Student: The target is a bacterial DUF5615 domain-containing protein: MKKILLDENLPKQLKRYFSAKFEVTSVPDLGWQSKKNGELLTALDEAGIDYLLTADKNLRYQQNLEKFNVKIIVLLTFDNRLKNLIAKINEIENKIKEANKSDKIIEIDLRRK

The starting antibody Fv, with heavy (HC) and light (LC) chains each numbered sequentially, is: VH: EVQLVQSGAEVKKPGASVKVSCKASGYSFDDDEMYWVRQAPGQGLEWIGEIIADVSFTNFNEKFKSRATLTVDTSTSTAYLELSSLRSEDTAVYYCARIENTDYWGQGTLVTVSS VL: DIQMTQSPSSLSASVGDRVTITCKASQNVNKDLAWFQQKPGKAPKGLIRSASTLDSGVPSRFSGSGSGTDFTLTISSLQPEDFATYYCQQSNSNPVTFGQGTKVEIK

Predicted structure:
Amino acid sequence: MKKILLDENLPKQLKRYFSAKFEVTSVPDLGWQSKKNGELLTALDEAGIDYLLTADKNLRYQQNLEKFNVKIIVLLTFDNRLKNLIAKINEIENKIKEANKSDKIIEIDLRRK
Amino acid sequence: EVQLVQSGAEVKKPGASVKVSCKASGYSFDDDEMYWVRQAPGQGLEWIGEIIADVSFTNFNEKFKSRATLTVDTSTSTAYLELSSLRSEDTAVYYCARIENTDYWGQGTLVTVSS
Amino acid sequence: DIQMTQSPSSLSASVGDRVTITCKASQNVNKDLAWFQQKPGKAPKGLIRSASTLDSGVPSRFSGSGSGTDFTLTISSLQPEDFATYYCQQSNSNPVTFGQGTKVEIK
């Protein structure tokens, strides 16, 4: 079962809307709100998290991403309100499932209709 | 200001369907979750499901999934719960509610299922 | 489904008493726990969200605490208007589930 962590810039309620094939938690659920990006990436790997879902485009510029196993899924959105993310949940899940094994950063453009 | 006003009490026979309405007045939000919850006489609360009308999304407690339908008419700001194949254990007060970030509940609709 | 078990099922207390109601989840629900008050013949009313955050307009005598599986609602000084049934609710996992309720009776 693949493990997803929701970054704190996403609504944590989104976790209820993923299919049961994923185990989904959030940065607030783990109490990781104070972790900086490098510290977060280390914690993700230590916890065995497969994917970090985030709206933070700047995370892709984090140095040394290749040393971490976690894949970063960056959602490109005009706003990250719960309803808009739910409407795209199937697209998000499909892109995660289709992710190339070698890619560390996957951008999902939700700004399209 | 914001109110959720539900349709009146109903008496139904086993096997029938019921459709409960929930009209938002004071015109709040057309894009937030609407929960449906029921309470059998003398019993606790049971979540039926939720709808987000703006994106045509519904989510159900599996117990009700085959018999429940949630819809919204955005032109009248009215949400609907339809429950089919009624049984006597479906006798309950049915509530619509907007719970996330707000606390608005309808007044409840008593549905009685009896022979 | 995550079972929410409240204790006690009912209690009697006097005005001014400190009342404590517990809610235990069968699995971790993080802090995605709410408390509701329901008076006879009325719809439920939200008291606490996110385990410990008071809803708007709720008297400060109400407080919530806990995380994970063990949660507590406390009424520091029971008032006559607090006669009601209280429910906890988790929204961490589908389906959303409620506790069986705790009836608080004023002696």
């Amino acid at each position: 079962m693949k493990k997803i962590l929701l970054d704190e810039n996403l609504p944590k309620q989104l976790k209820r809307y993923f299919s049961a094939k994923f185990e989904v938690t959030s940065v607030p659920d783990l109490g990781w709100q104070s972790k900086k990006n490098g510290e977060l990436l280390t914690a993700l790997d230590e916890a065995g998290i497969d994917y970090l879902l985030t709206a933070d485009k700047n995370l892709r510029y984090q140095q040394n991403l290749e040393k971490f196993n976690v894949k970063i899924i960056v959602l490109l959105t005009f706003d990250n309100r719960l309803k808009n993310l739910i409407a795209k949940i199937n697209e998000i899940e499909n892109k995660i499932k289709e992710a190339n094994k070698s890619d560390k950063i996957i951008e999902i453009d939700l700004r399209r209709k | 200001e914001v109110q959720l006003v539900q349709s009146g009490a109903e008496v139904k026979k086993p096997g029938a369907s019921v459709k409960v309405s929930c009209k938002a007045s004071g015109y709040s939000f057309d894009d937030d979750e609407m929960y449906w919850v029921r309470q059998a006489p003398g019993q606790g609360l049971e979540w039926i499901g939720e709808i987000i009308a703006d994106v045509s999304f519904t989510n159900f407690n599996e117990k009700f999934k085959s018999r429940a339908t949630l819809t919204v008419d955005t032109s009248t700001s009215t949400a609907y719960l339809e429950l089919s194949s009624l049984r006597s254990e479906d006798t309950a007060v049915y509530y619509c509610a907007r719970i996330e970030n707000t606390d608005y509940w309808g007044q409840g609709t008593l549905v009685t299922v009896s022979s | 489904d995550i079972q929410m078990t409240q204790s006690p099922s009912s209690l009697s207390a006097s005005v001014g008493d400190r009342v404590t109601i517990t809610c235990k989840a069968s699995q971790n629900v993080n802090k995605d726990l709410a408390w509701f008050q329901q008076k006879p013949g009325k719809a439920p009313k939200g008291l606490i969200r996110s385990a410990s955050t008071l809803d708007s307009g709720v008297p400060s005598r109400f407080s919530g605490s806990g995380s994970g599986t063990d949660f507590t609602l406390t009424i520091s000084s029971l008032q006559p208007e607090d006669f009601a049934t209280y429910y906890c609710q988790q929204s961490n996992s589908n389906p959303v589930t409620f506790g069986q309720g705790t009836k608080v009776e004023i002696k």

Tutor: Every structure and effect here comes from a computed prediction, not a measurement.

Student: How does LC valine 96 to arginine, in CDR-L3, alter recognition of the target?

Tutor: Predicted recognition improves, making this the baseline. Val96 rests against target Arg16, and Arg96 puts a like charge beside it. Arg16 also loses its salt bridge to HC Glu50 and hydrogen bonds from its side chain to HC Tyr35 and LC Asn94. These contacts don't explain the gain.

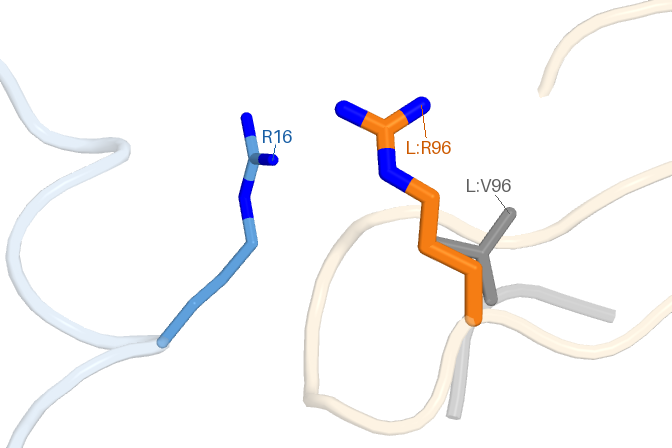
LC valine 96 to arginine near target Arg16, with the old side chain gray, the new one orange and target residues blue. Here and below, any dashes link polar atoms that lie close in one sampled model; the description keeps to bonds found in a majority of the models.

Student: Would HC phenylalanine 57 to valine, in CDR-H2, bind more weakly or more strongly than the baseline?

Tutor: Much more weakly, the model suggests. Phe57 lies against target Tyr17 and Ile86, and with valine no reliable binding arrangement emerges. The smaller side chain probably cannot cover that hydrophobic patch.

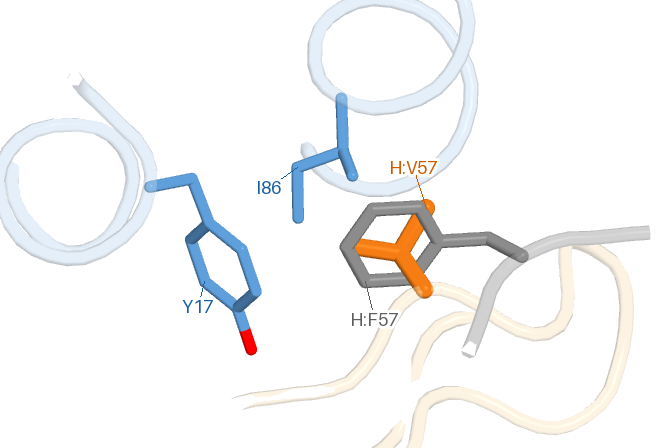
HC phenylalanine 57 to valine, with target Tyr17 and Ile86.

Student: How does HC phenylalanine 57 to threonine, with LC serine 91 to histidine, change affinity?

Tutor: Predicted affinity drops sharply. The complex becomes uncertain, where the baseline has the ring on Tyr17 and Ile86 and a backbone hydrogen bond between LC Ser91 and target Arg16. Losing the ring could suffice, as valine suggests, but the histidine's effect isn't isolated.

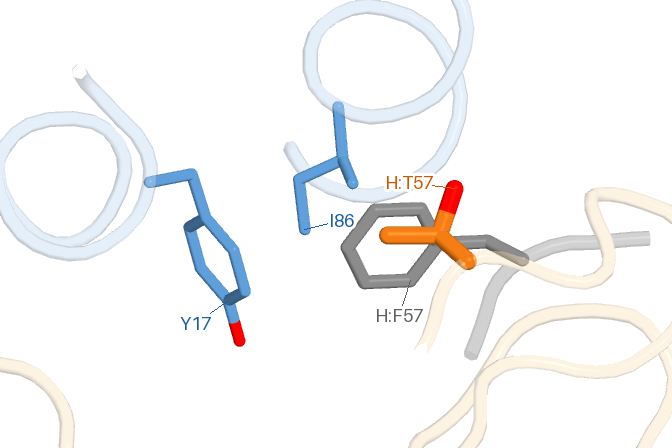
HC phenylalanine 57 to threonine, laid onto the earlier design's pose, with target Tyr17 and Ile86.

Student: What does HC glutamate 50 to aspartate do to recognition?

Tutor: It worsens greatly in the prediction. Glu50, in CDR-H2, touches and hydrogen-bonds to target Tyr17, whereas the aspartate variant has no dependable placement. The charge is the same, so reach probably matters.

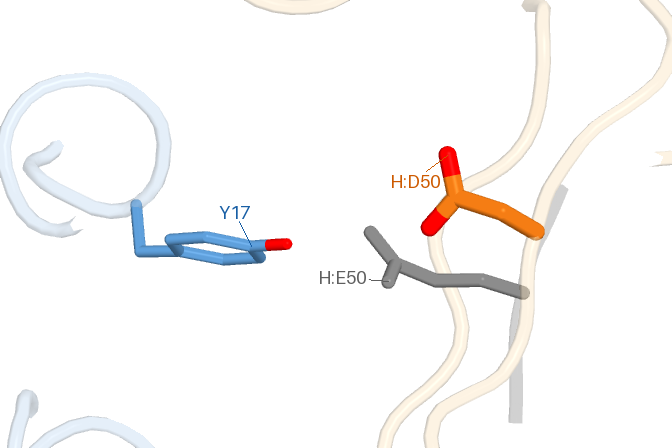
HC glutamate 50 to aspartate, with target Tyr17.

Student: Is LC asparagine 30 to phenylalanine, in CDR-L1, a weaker or a stronger binder?

Tutor: Stronger, by prediction, and it becomes the baseline. Asn30 sits against target Asp29, while Phe30 also reaches Thr25 on a strand. The broad ring plausibly buries more surface.

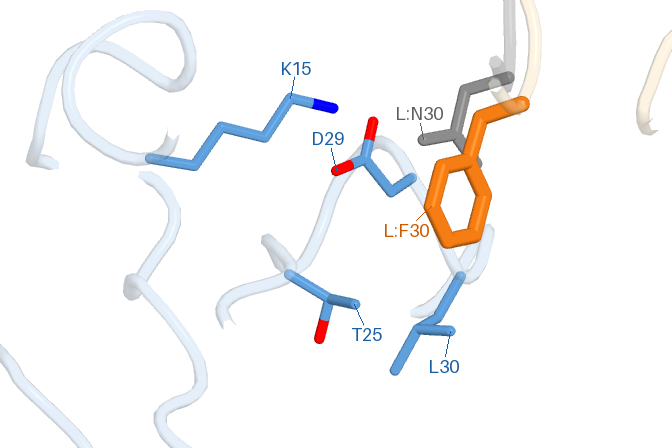
LC asparagine 30 to phenylalanine, with target Lys15, Thr25, Asp29 and Leu30.

Student: How does LC phenylalanine 30 to leucine affect affinity?

Tutor: Computed affinity falls steeply. In place of the ring's fit on Thr25 and Asp29, there is no trustworthy complex. Hydrophobicity alone seems insufficient, and since asparagine also supports a modelled complex, leucine's shape may be the trouble.

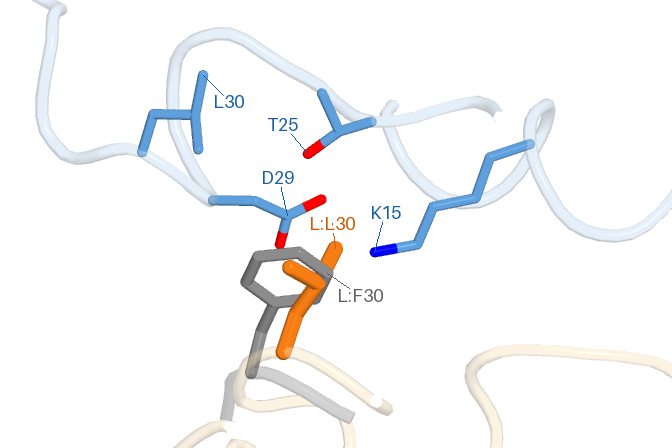
LC phenylalanine 30 to leucine, with target Lys15, Thr25, Asp29 and Leu30.

Student: How is recognition altered by HC glutamate 100 to leucine plus LC asparagine 92 to tryptophan?

Tutor: Modelled recognition is far worse. In the baseline, Glu100 in CDR-H3 forms a salt bridge with target Arg16, and Asn92 in CDR-L3 hydrogen-bonds to target Lys15. The variant cannot be placed reliably. Both mutations take polar partners from positive residues, so either could be responsible.

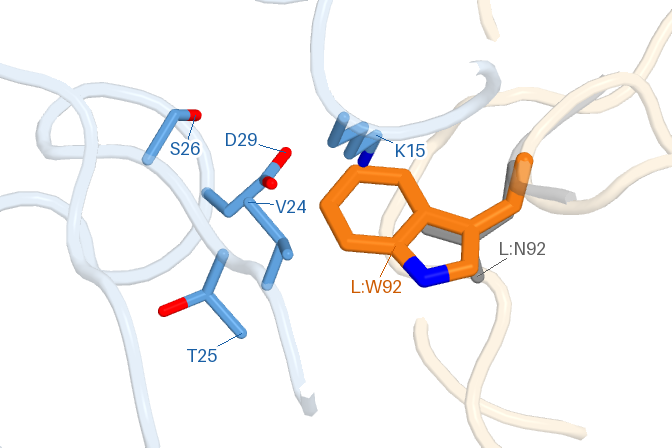
LC asparagine 92 to tryptophan, laid onto the earlier design's pose, with target Lys15, Thr25 and Asp29.

Student: Would HC aspartate 54 to tyrosine with LC asparagine 92 to phenylalanine weaken or strengthen binding?

Tutor: It is expected to weaken it greatly. Asp54, in CDR-H2, touches target Lys83 and pairs with its charge, while Asn92 bonds to Lys15. With rings at both positions, the binding arrangement is unresolved, and this round cannot apportion the loss.

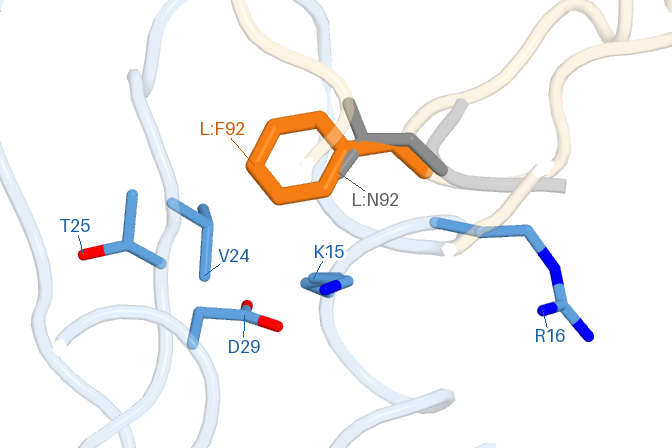
LC asparagine 92 to phenylalanine, with target Lys15, Arg16, Thr25 and Asp29.

Student: What happens to affinity with LC arginine 96 to tyrosine?

Tutor: The prediction is a large drop. Tyrosine lies against target Arg16, as this baseline's arginine does, and removes the like charge, but LC Asn94 loses its hydrogen bond to the Arg16 backbone. A rigid ring may unsettle the loop.

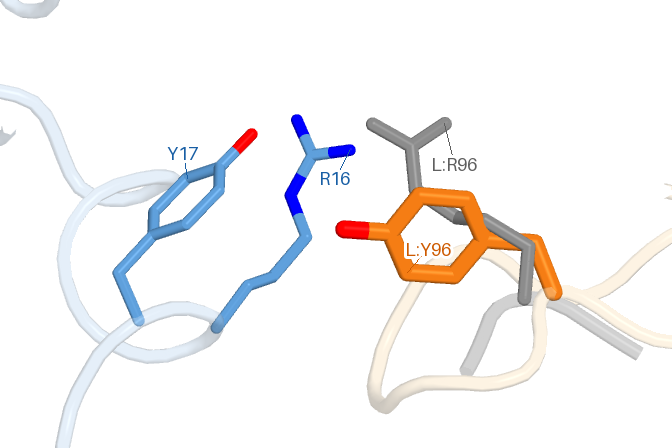
LC arginine 96 to tyrosine, with target Arg16 and Tyr17.

Student: How do HC glutamate 100 to tyrosine and LC arginine 96 to tryptophan together alter recognition?

Tutor: Predicted recognition deteriorates badly. Tyr100 gives up the salt bridge to target Arg16 and only grazes target Leu82. Trp96 still meets Arg16, which regains its salt bridge with HC Glu50 and side-chain bond with LC Asn94, but loses the backbone bond with LC Ser91. The rearrangement apparently doesn't compensate, though neither mutation is isolated.

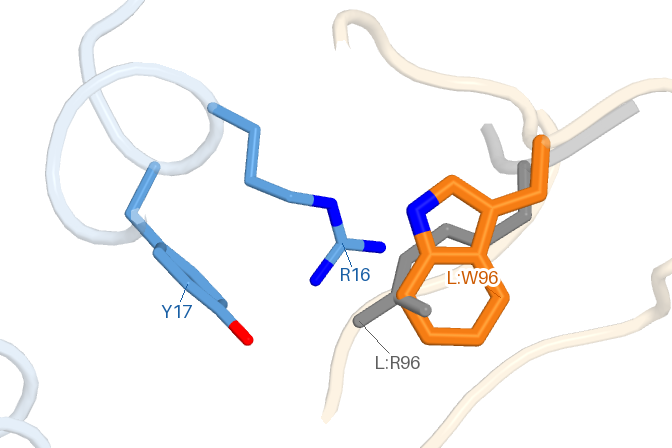
LC arginine 96 to tryptophan, with target Arg16 and Tyr17.

Student: Does HC glutamate 100 to glycine with LC serine 93 to threonine bind less tightly or more tightly?

Tutor: Less tightly, as modelled. Neither new residue keeps a consistent contact with the target. Ser93 only brushes target Arg16, so losing Glu100's salt bridge is the likelier cause, although the pairing leaves that open.

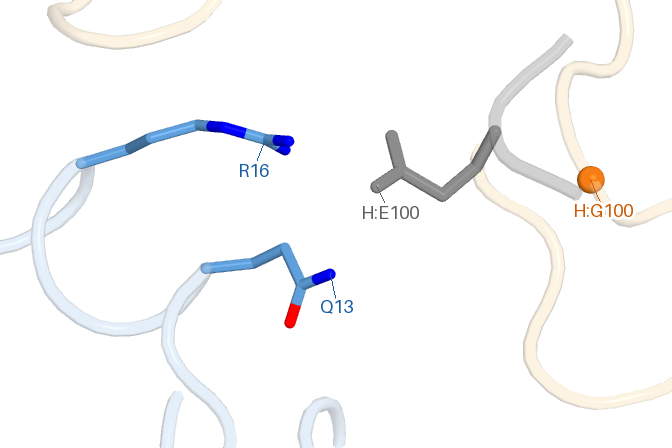
HC glutamate 100 to glycine, with target Gln13 and Arg16.

Student: How does HC aspartate 54 to tyrosine alone change affinity?

Tutor: It lowers predicted affinity. Tyrosine still touches target Lys83 but cannot form the salt bridge, and LC Asn94 loses its bond to the target's Arg16 backbone. The decline is milder than when LC Phe92 accompanies it, suggesting that mutation carries its own cost.

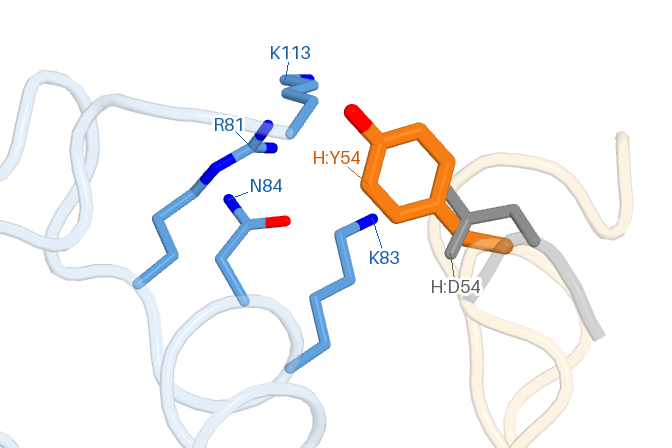
HC aspartate 54 to tyrosine, with target Arg81, Lys83 and Asn84.

Student: What does LC aspartate 32 to glutamine mean for recognition?

Tutor: The model has it much worse. Asp32, in CDR-L1, forms salt bridges with target Lys12 and Lys15 while sitting near the like-charged Asp29. Neutral glutamine yields no credible complex, so attraction to the lysines probably outweighs that repulsion.

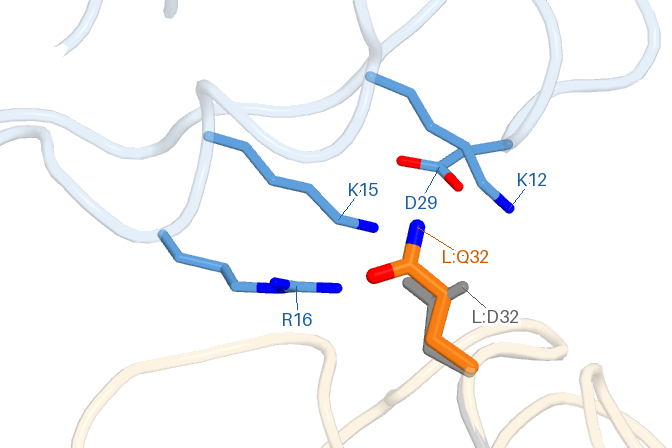
LC aspartate 32 to glutamine, laid onto the earlier design's pose, with target Lys12, Lys15, Arg16 and Asp29.

Student: Would LC phenylalanine 30 to tyrosine bind more weakly or more strongly?

Tutor: Probably neither, as predicted binding is roughly equal. Both rings rest on target Thr25 and Asp29, and the hydroxyl seems to add little. The baseline keeps phenylalanine.

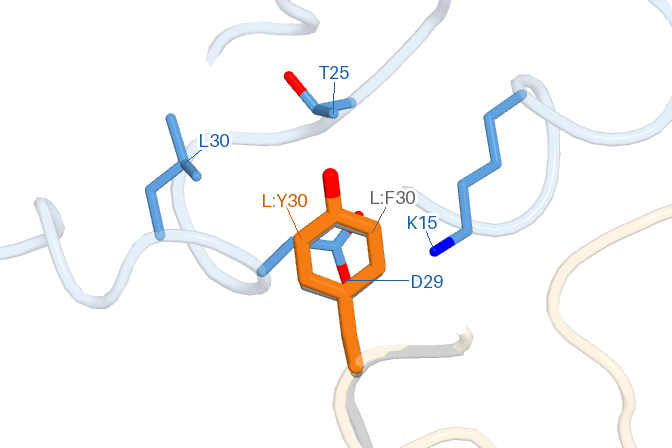
LC phenylalanine 30 to tyrosine, with target Lys15, Thr25, Asp29 and Leu30.

Student: How does HC aspartate 30 to tyrosine with HC glutamate 33 to glutamine, both in CDR-H1, change affinity?

Tutor: Predicted affinity rises, and both join the baseline. Glu33 only skims target Tyr17, Leu82 and Ile86, whereas Gln33 hydrogen-bonds to Tyr17. Tyr30 has no lasting contact, giving up Asp30's backbone hydrogen bond with target Lys83, and close packing on that lysine shifts from HC Asp54 to HC Asp31. A neutral amide may suit the largely hydrophobic patch, but neither mutation can take sole credit.

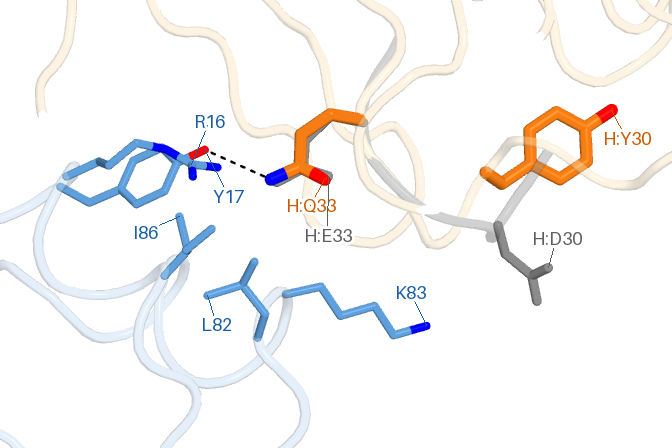
HC glutamate 33 to glutamine and HC aspartate 30 to tyrosine, with target Arg16, Tyr17, Leu82, Lys83 and Ile86.

Student: How does HC valine 55 to isoleucine, in CDR-H2, alter recognition?

Tutor: Computed recognition is essentially unchanged, so valine stays. It nestles against target Lys83 and Ala87, and isoleucine extends to Ile86 as well without evident benefit.

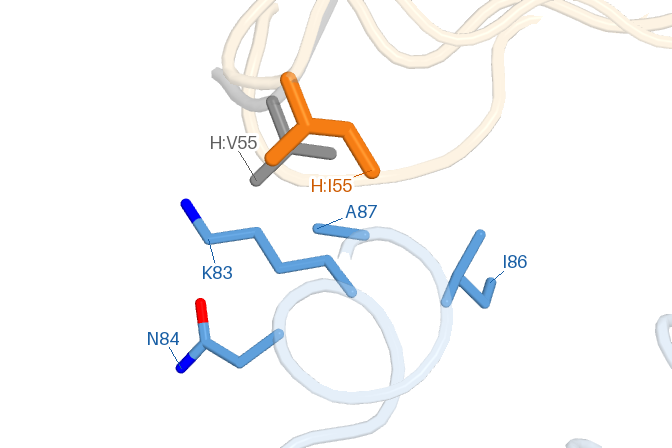
HC valine 55 to isoleucine, with target Lys83, Asn84, Ile86 and Ala87.

Student: Which design comes out best overall?

Tutor: The one carrying LC Arg96, LC Phe30, HC Tyr30 and HC Gln33. It has a confidently modelled interface and is predicted to bind far better than the start.

Its sequence is: VH: EVQLVQSGAEVKKPGASVKVSCKASGYSFYDDQMYWVRQAPGQGLEWIGEIIADVSFTNFNEKFKSRATLTVDTSTSTAYLELSSLRSEDTAVYYCARIENTDYWGQGTLVTVSS VL: DIQMTQSPSSLSASVGDRVTITCKASQNVFKDLAWFQQKPGKAPKGLIRSASTLDSGVPSRFSGSGSGTDFTLTISSLQPEDFATYYCQQSNSNPRTFGQGTKVEIK

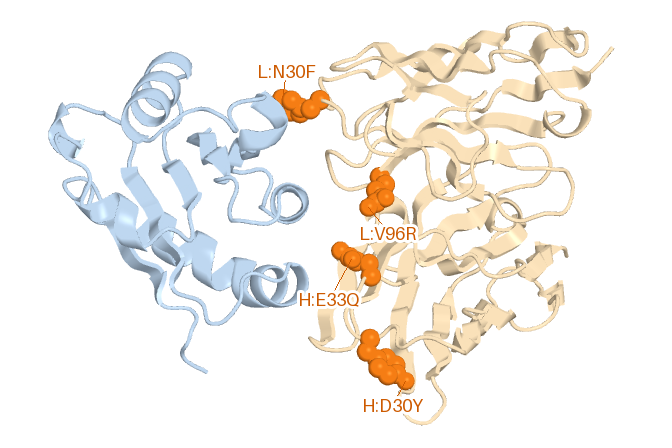
The whole final complex, with the target pale blue, the binder pale orange and side chains that differ from the start as orange spheres.

Student: What does this target want from a binder?

Tutor: The predictions favor acidic and polar partners for its positive helical residues. LC Asp32 meets target Lys12 and Lys15, LC Asn92 bonds to Lys15, and HC Asp54 pairs with Lys83. HC Glu100 pairs with target Arg16, supported by hydrogen bonds from LC Ser91 and Asn94. The exception is LC 96, where arginine is preferred to valine or tyrosine for reasons the contacts leave unclear.

They also favor a ring at HC 57 over target Tyr17 and Ile86, and phenylalanine or tyrosine at LC 30 over target Thr25 and Asp29. Tyr17 takes hydrogen bonds from the full-length HC Glu50 and from HC Gln33, which is favored together with HC Tyr30. Valine or isoleucine serves at HC 55.

They argue against swapping those rings for smaller branched side chains, shortening HC Glu50, or removing the charge at LC 32 or HC 54. Replacing HC Glu100 or putting a ring at LC 92 also looks unfavorable, though those changes appear only alongside other mutations.